# Nanobody substitutions against a Streptomyces AfsR/SARP family regulator

The target was an AfsR/SARP family transcriptional regulator from an unclassified Streptomyces, possibly a single domain of it.

Target sequence: MLGPVRVLGADGQEVPLGPPQQRAVLAVLLLQEGCSISYDALVDAVWDSQPPRYVRNVVQKRVSGLRRFLGDAVDLTRAGGGLRLTA

Starting nanobody, numbered sequentially: QVQLVESVGGLVQPGDSLRLSCAASGPFFDYLAMAWFRQVPGKEREFVSHITTDGSTLYADSVEGRFTISRDSAKRTVYLQMNTLAPEDTAAYYCAAAVPFYYRGPLLFIFISWGQGTLVTVSS

A model of the two together, with the target as the first chain:
Amino acid sequence: MLGPVRVLGADGQEVPLGPPQQRAVLAVLLLQEGCSISYDALVDAVWDSQPPRYVRNVVQKRVSGLRRFLGDAVDLTRAGGGLRLTA
Amino acid sequence: QVQLVESVGGLVQPGDSLRLSCAASGPFFDYLAMAWFRQVPGKEREFVSHITTDGSTLYADSVEGRFTISRDSAKRTVYLQMNTLAPEDTAAYYCAAAVPFYYRGPLLFIFISWGQGTLVTVSS
């Protein structure tokens, strides 16, 4: 499970990118940028062995939030049974 | 996951030097930007310095010229050399690790891990 995820600019100022789990999903997708990551691998990276009930719905909600914040700055697509982020 | 463990800080006199280290466990060290922040009780945590994967550095104005950040990939460790310490440098110092995000607009750092913090006290 990732620790608290903060997003800062190069000048050290905080940049809001949504709630904590949404920032955690972004962090995992960036670590795997350009590669498809399965939903199971994403869940393991964000929640380790303690996923919430209905975790796929939670993931979809966080992905929708990321698309809203990032707009066309990234390409966030479904690929096979998982997700890929390309920036 | 990345875990960060800072060295023990200390109590020093004005003008003294102190070197902090931060050991990283887990994968990805070579892909992470590393940073130091500090926090005086009752105040916001403030940026001190960062070092990118290519070795580029940035310092807060208050520490530039006195503090030096460096990294050692073989040891998976980041250092903060603090010279000419003054009482205003008294704070809890935190090591942090970030994924850089280079897409359009300003460079962002996605901080994924933080150390527990280590206290540095410079007596007055």

Every structure and outcome below reflects a prediction model's reading of the interface, and none was measured at the bench.

## Isoleucine in place of Leu58, tyrosine in place of Phe101

The binder's Leu58 lay in CDR2 and Phe101 in CDR3. Neither had assignable contacts, because the starting nanobody could not be placed reliably on the target.

The mutant was predicted to bind worse. Its placement was also uncertain, leaving no structural explanation, and the starting sequence remained the running best.

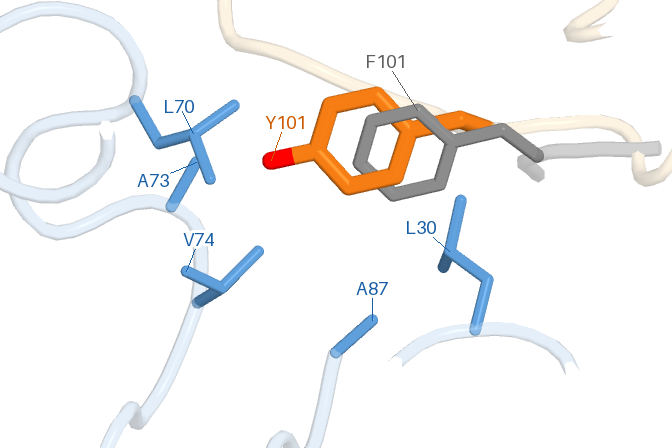
Tyrosine in place of Phe101 with target Leu30, Leu70 and Val74; close-ups show old side chains in gray, new ones in orange and target residues in blue. Only one of the repeated predictions is pictured each time, with dashes for its possible hydrogen bonds; some don't hold up in repeat predictions, and the text doesn't count them.

## Threonine in place of Tyr31, phenylalanine in place of Tyr103

These binder tyrosines, in CDR1 and CDR3 respectively, likewise had no defined partners.

Computed binding went up, and the mutant became the running best. A credible pose emerged, with the binder's Phe103 against target Phe69, Leu70 and Ala73, while Thr31 made no consistent contact. Shedding a hydroxyl plausibly suited that nonpolar patch, although the threonine may have helped indirectly.

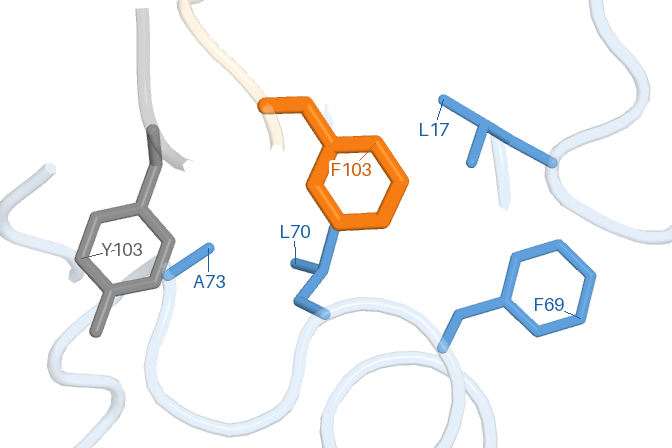
Phenylalanine in place of Tyr103 with target Phe69, Leu70 and Ala73, the old binder superposed on the new pose.

## Methionine in place of Phe103, threonine in place of Leu108

In CDR3, Phe103 covered target Phe69, Leu70 and Ala73, and Leu108 rested on target Val7 and Val15.

The pair was predicted to be deleterious and was dropped. The pose became unreliable again. Exchanging a rigid ring for a flexible chain, and a leucine for a smaller polar residue, may have loosened two hydrophobic anchors at once.

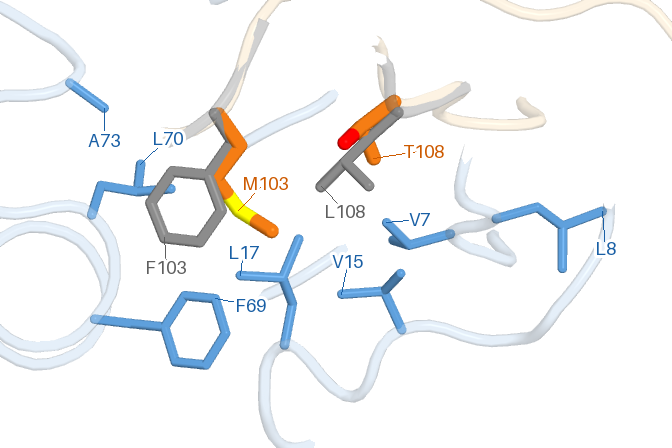
Methionine in place of Phe103 and threonine in place of Leu108, with target Val7, Val15, Phe69 and Leu70.

## Arginine in place of Tyr102, valine in place of Ile110, methionine in place of Ile112

Of these CDR3 residues, Tyr102 had no stable partner, Ile110 contacted target Val7, Leu26 and Ala27, and Ile112 touched only target Leu31.

This was a predicted gain, and all three substitutions were carried forward. The binder's Met112 reached target Leu2, Ala27 and Leu31 and formed a main-chain hydrogen bond with target Gly3. Val110 traded target Leu26 for Leu30, and Arg102 stayed unengaged. A like-charge approach between binder Arg45 and target Arg6 also disappeared. Methionine's longer reach was a plausible contributor, but the credit could not be divided.

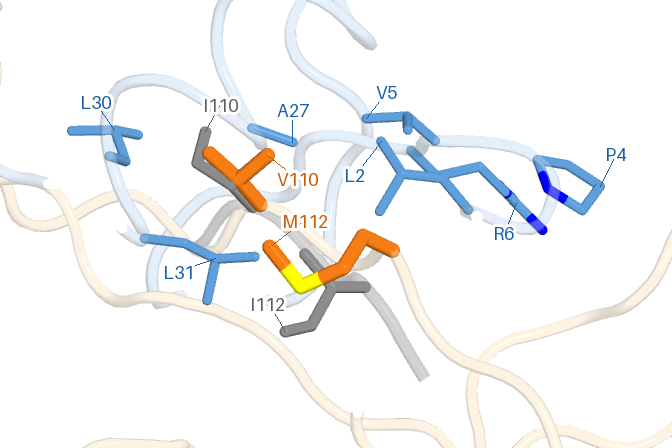
Valine in place of Ile110 and methionine in place of Ile112, with target Leu2, Ala27, Leu30 and Leu31.

## Arginine in place of Phe103, glutamine in place of Arg104, leucine in place of Phe111

Within CDR3, Phe103 now lay on target Leu70 and Ala73, and Arg104 hydrogen-bonded to the backbone of that leucine. Phe111 paired its main chain with target Arg6 and covered target Leu8.

Computed binding fell sharply, so the running best stood. The binder's Arg103 kept the old partners and bonded to the backbone of target Phe69, but Gln104 only grazed target Asp72 and Ala73. Leu111 retained both contacts, while binder Met112 lost target Leu2 and Gly3, and binder Val99 lost target Leu31. A charge on a nonpolar patch and the removal of two rings probably outweighed the new bond.

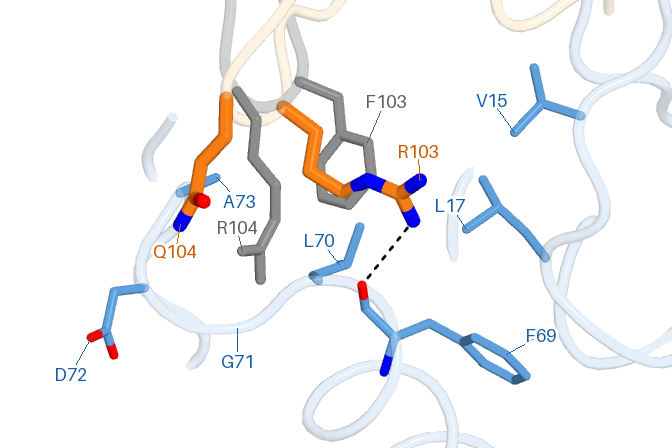
Arginine in place of Phe103 and glutamine in place of Arg104, with target Phe69, Leu70, Asp72 and Ala73.

## Phenylalanine in place of Val110, tyrosine in place of Phe111

The binder's Val110 sat against target Val7, Ala27 and Leu30. Its CDR3 neighbor Phe111 held target Arg6 through the backbone and Leu8 through packing.

The mutant was predicted to bind more tightly and took over as the running best. Phe110 added target Val5, Leu17 and Leu26 to valine's partners, apparently filling a hydrophobic pocket between strand and helix, while Tyr111 preserved the existing contacts. Binder Phe109 also gained target Gly9. The gain came despite lost binder contacts with target Gly3, Val15 and Leu31.

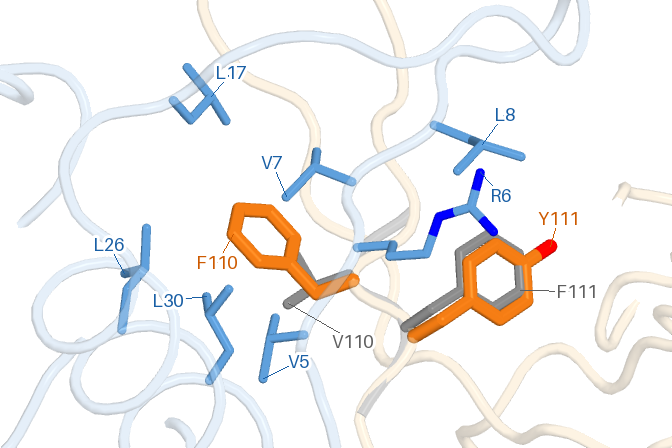
Phenylalanine in place of Val110 and tyrosine in place of Phe111, with target Val5, Val7, Leu8, Leu17 and Leu26.

## Arginine in place of Leu107, valine in place of Phe110

In CDR3, Leu107 made a main-chain hydrogen bond with target Ala10, and Phe110 occupied the pocket.

A predicted loss followed, and neither substitution was kept. Arg107 maintained the bond, but Val110 gave up target Val5, Leu17 and Leu26. The binder regained its bond to target Gly3 while losing other contacts with target Leu30, Leu31 and Leu70. An underfilled pocket seemed the likeliest cause, though the arginine could have contributed.

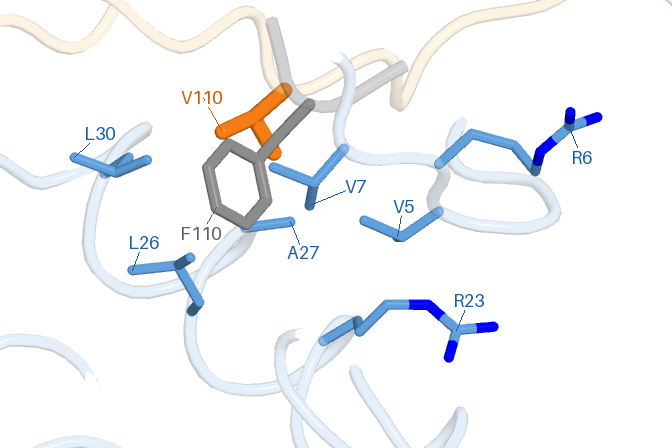
Valine in place of Phe110, with target Val5, Val7, Leu26 and Leu30.

## Methionine in place of Leu32, aspartate in place of Pro106

The binder's Leu32, in CDR1, only brushed target Leu31, and Pro106, in CDR3, had no persistent contact.

These substitutions were predicted to be beneficial and entered the running best. Binder Met32 settled against target Leu31, perhaps because an unbranched chain could extend farther toward the helix. Asp106 found no partner, so any contribution from it was not evident in the contacts. Binder Phe109 lost its packing against target Gly9.

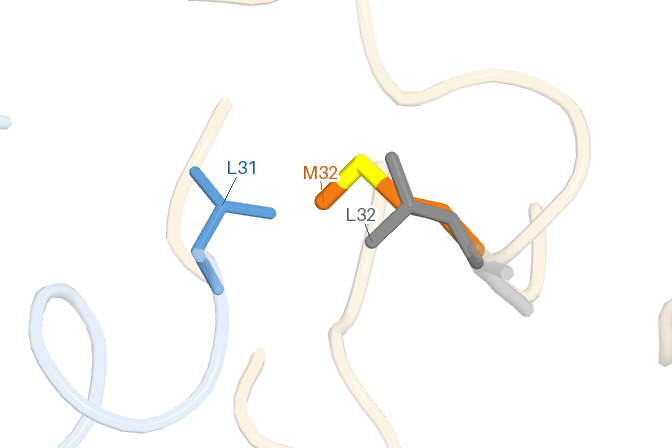
Methionine in place of Leu32, with target Leu31.

## Phenylalanine in place of Val99, leucine in place of Phe101

Both CDR3 residues touched target Leu30, and Phe101 also spanned target Leu70, Val74 and Ala87.

The mutant was predicted to bind much more weakly and was discarded. Phe99 moved onto target Leu31, which binder Phe28 and Met32 no longer touched, and Leu101 reached only target Leu30 and Leu31. Binder Phe103 and Met112 picked up target Leu30 and Val5 respectively, but target Phe69 was released. The new ring may have crowded out CDR1 while the leucine left a broad surface uncovered.

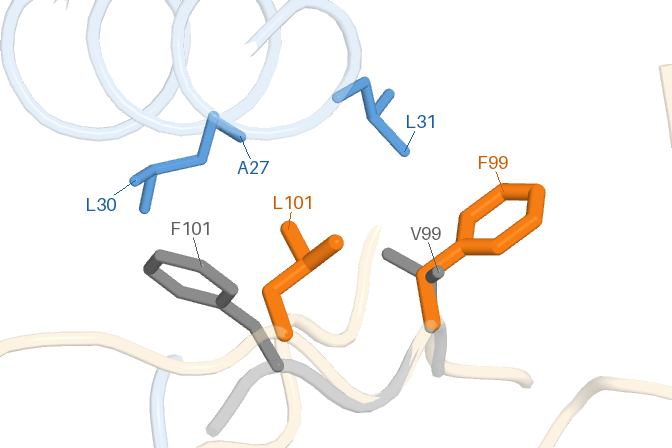
Phenylalanine in place of Val99 and leucine in place of Phe101, with target Leu30 and Leu31, the old binder superposed on the new pose.

## Tyrosine in place of Phe28, lysine in place of Leu108

Phe28 of CDR1 leaned on target Leu31, and Leu108 of CDR3 on target Val7.

The result was a large predicted loss, leaving the running best unchanged. Tyr28 kept its partner, but Lys108 shifted from target Val7 to Val15, and binder Met112 lost target Leu2. Placing a charge among these valines was probably costly, although the tyrosine could not be cleared.

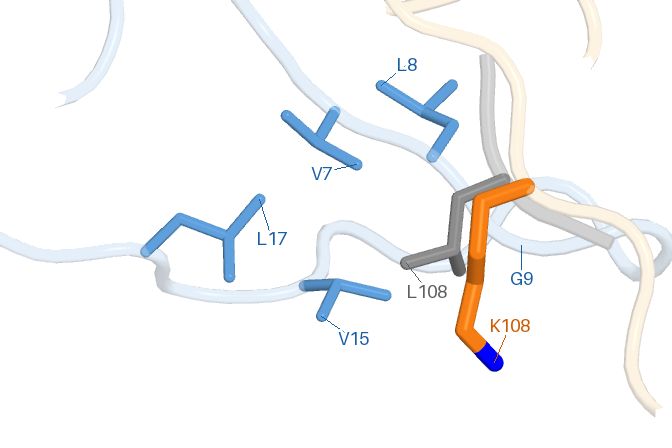
Lysine in place of Leu108, with target Val7 and Val15.

## Asparagine in place of Leu107, alanine in place of Leu108

These adjacent CDR3 leucines supplied the backbone bond to target Ala10 and packing against target Val7.

Computed binding went down steeply, and the mutant was set aside. No trustworthy pose remained. Stripping two hydrophobic side chains may have destabilized the stretch of CDR3 that ran along the target's strand.

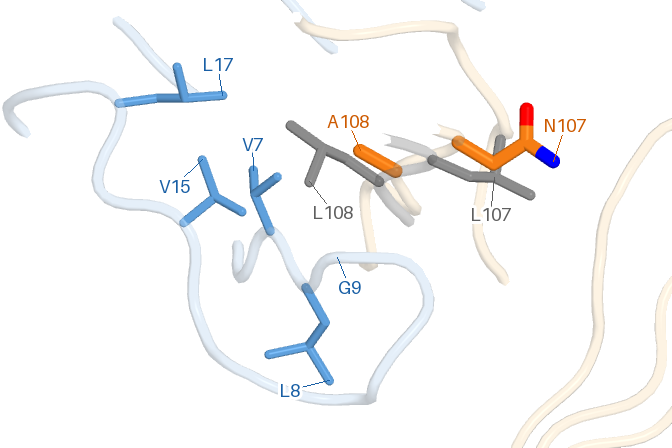
Asparagine in place of Leu107 and alanine in place of Leu108, with target Val7, Leu8 and Val15.

## Lysine in place of Leu108, valine in place of Phe110

The binder's Leu108 and Phe110 both contacted target Val7, the latter as part of its pocket.

The combination was predicted to be strongly deleterious and was not retained. Lys108 again moved to target Val15, and Val110 again reached only target Val7, Ala27 and Leu30. Binder Val99 gained target Leu31, but Met32 lost it, and binder Phe103 left target Phe69. Both lysine mutants had now fared very poorly with different companions, which cast suspicion on the charge.

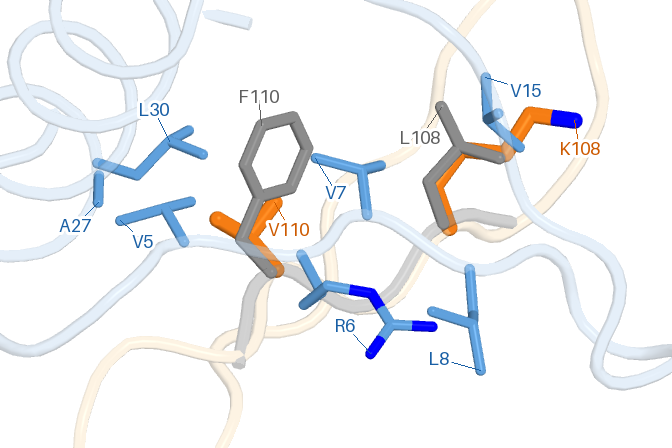
Lysine in place of Leu108 and valine in place of Phe110, with target Val7, Val15, Ala27 and Leu30.

## Tyrosine in place of Leu58, phenylalanine in place of Leu108

Leu58 of CDR2 lay against target Asp11, and Leu108 of CDR3 against target Val7.

The mutant was predicted to bind worse, so both leucines stayed. Yet Tyr58 added a hydrogen bond to the backbone of target Asp11, and Phe108 extended to target Val15 and Leu17. Binder His50 and Phe109 also engaged target Ala10 and Gly9 respectively. These richer contacts did not explain the loss.

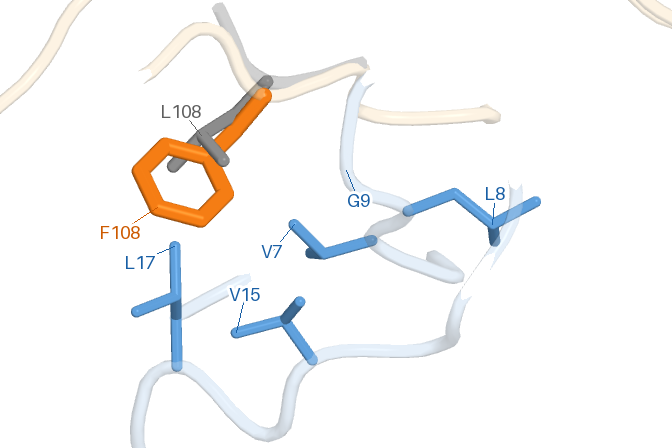
Phenylalanine in place of Leu108, with target Val7, Val15 and Leu17.

## Threonine in place of Phe28, tryptophan in place of Tyr111

The binder's Phe28 touched target Leu31, while Tyr111 paired with the backbone of target Arg6 and covered target Leu8.

Computed binding went down, and the running best was kept. Thr28 and Trp111 had the same partners as their predecessors, so the contacts offered no explanation. Threonine may have buried less surface, or the indole may have fitted less comfortably.

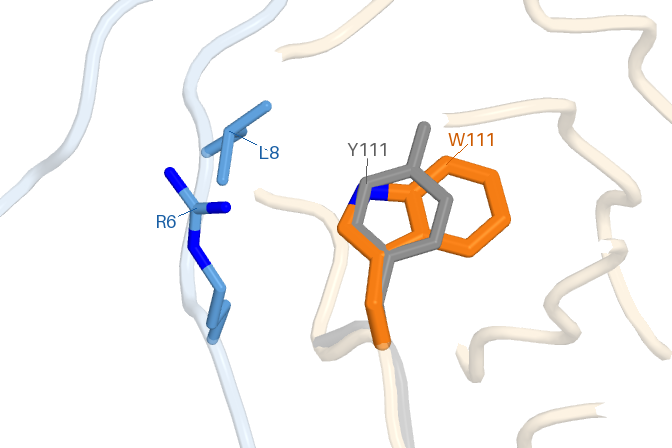
Tryptophan in place of Tyr111, with target Arg6 and Leu8.

## Tyrosine in place of Arg104, asparagine in place of Phe109

In CDR3, Arg104 by now merely skimmed target Phe69, Leu70 and Gly71, and Phe109 shared a main-chain hydrogen bond with target Leu8.

This pair brought a major predicted loss and was rejected. Tyr104 met target Ala73 and Asn109 kept the bond, but the nanobody shifted. Binder Phe28 and Met32 came off target Leu31, and binder Val99 off target Leu30. The ring of Phe109 may have been supporting the binder's own loop conformation.

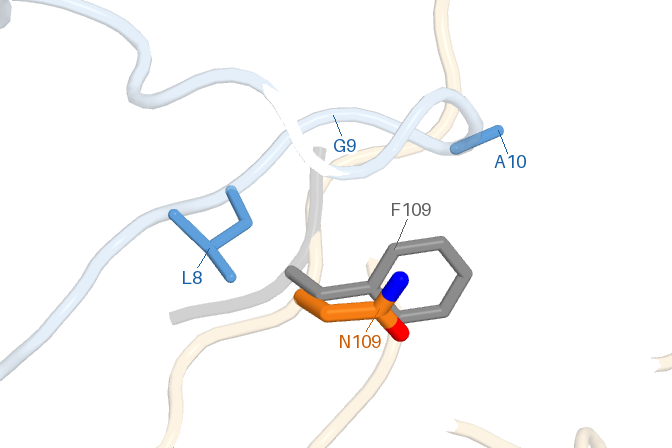
Asparagine in place of Phe109, with target Leu8, Gly9 and Ala10.

## Tyrosine in place of Phe28, phenylalanine in place of Arg104

The binder's Phe28 rested on target Leu31, and Arg104 made only glancing contact with target Phe69 through Gly71.

The mutant was predicted to bind more weakly and was not adopted. Tyr28 kept its packing and hydrogen-bonded to target Gln32, while Phe104 reached target Ala73. Nothing in these contacts accounted for the decline, though every replacement of binder Phe28 or Arg104 had accompanied a predicted loss.

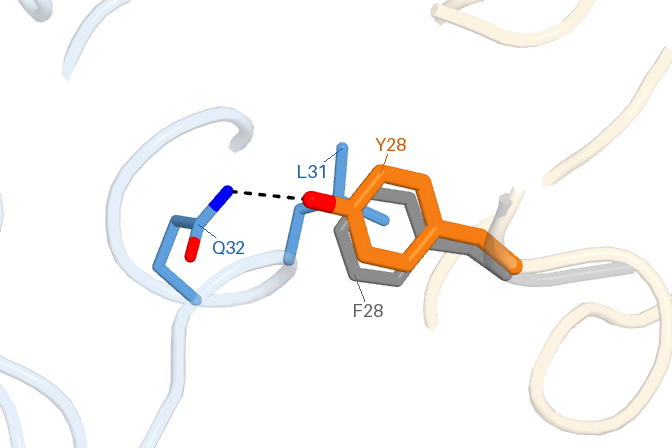
Tyrosine in place of Phe28, with target Leu31 and Gln32.

## What the target wants from a binder

The best design overall, reached with methionine in place of Leu32 and aspartate in place of Pro106, had a confidently modeled interface and was predicted to bind far better than the start.

Final sequence: QVQLVESVGGLVQPGDSLRLSCAASGPFFDTMAMAWFRQVPGKEREFVSHITTDGSTLYADSVEGRFTISRDSAKRTVYLQMNTLAPEDTAAYYCAAAVPFRFRGDLLFFYMSWGQGTLVTVSS

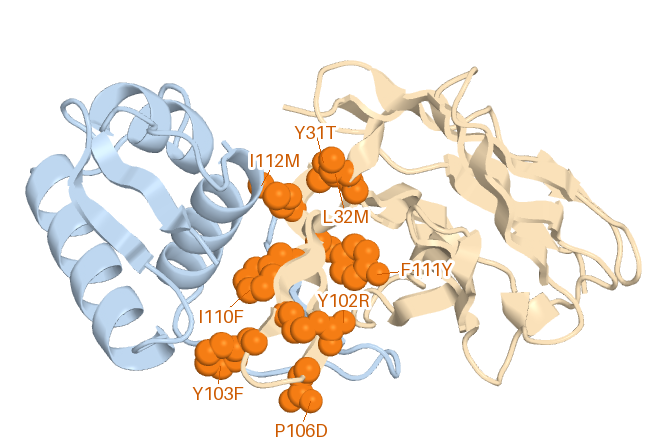
The final complex, with the target in pale blue, the binder in pale orange and side chains that differ from the start as orange spheres.

The predictions favored a CDR3 running along the target's strand, with main-chain bonds from binder Leu107, Phe109 and Tyr111 to target Ala10, Leu8 and Arg6. Between those bonded residues, they favored leucine at binder position 108 and a pocket-filling phenylalanine at 110. Framework Phe37, Phe47, Arg45 and Trp114 supported this edge, with binder Leu58 against target Asp11.

The rest of the favored interface was largely hydrophobic. Binder Phe101 and Phe103 covered the surface around target Leu70, and the compact binder Val99 met target Leu30. Binder Phe28, Met32 and Met112 gathered around target Leu31.

The predictions disfavored mutants with charge at binder positions 103 or 108, small or polar residues at 107 to 109, a return to valine at 110, or bulk at 99 paired with a smaller residue at 101. Extra hydrogen bonds did not ensure a predicted gain. Because substitutions always came in groups, each single-position preference remained an inference.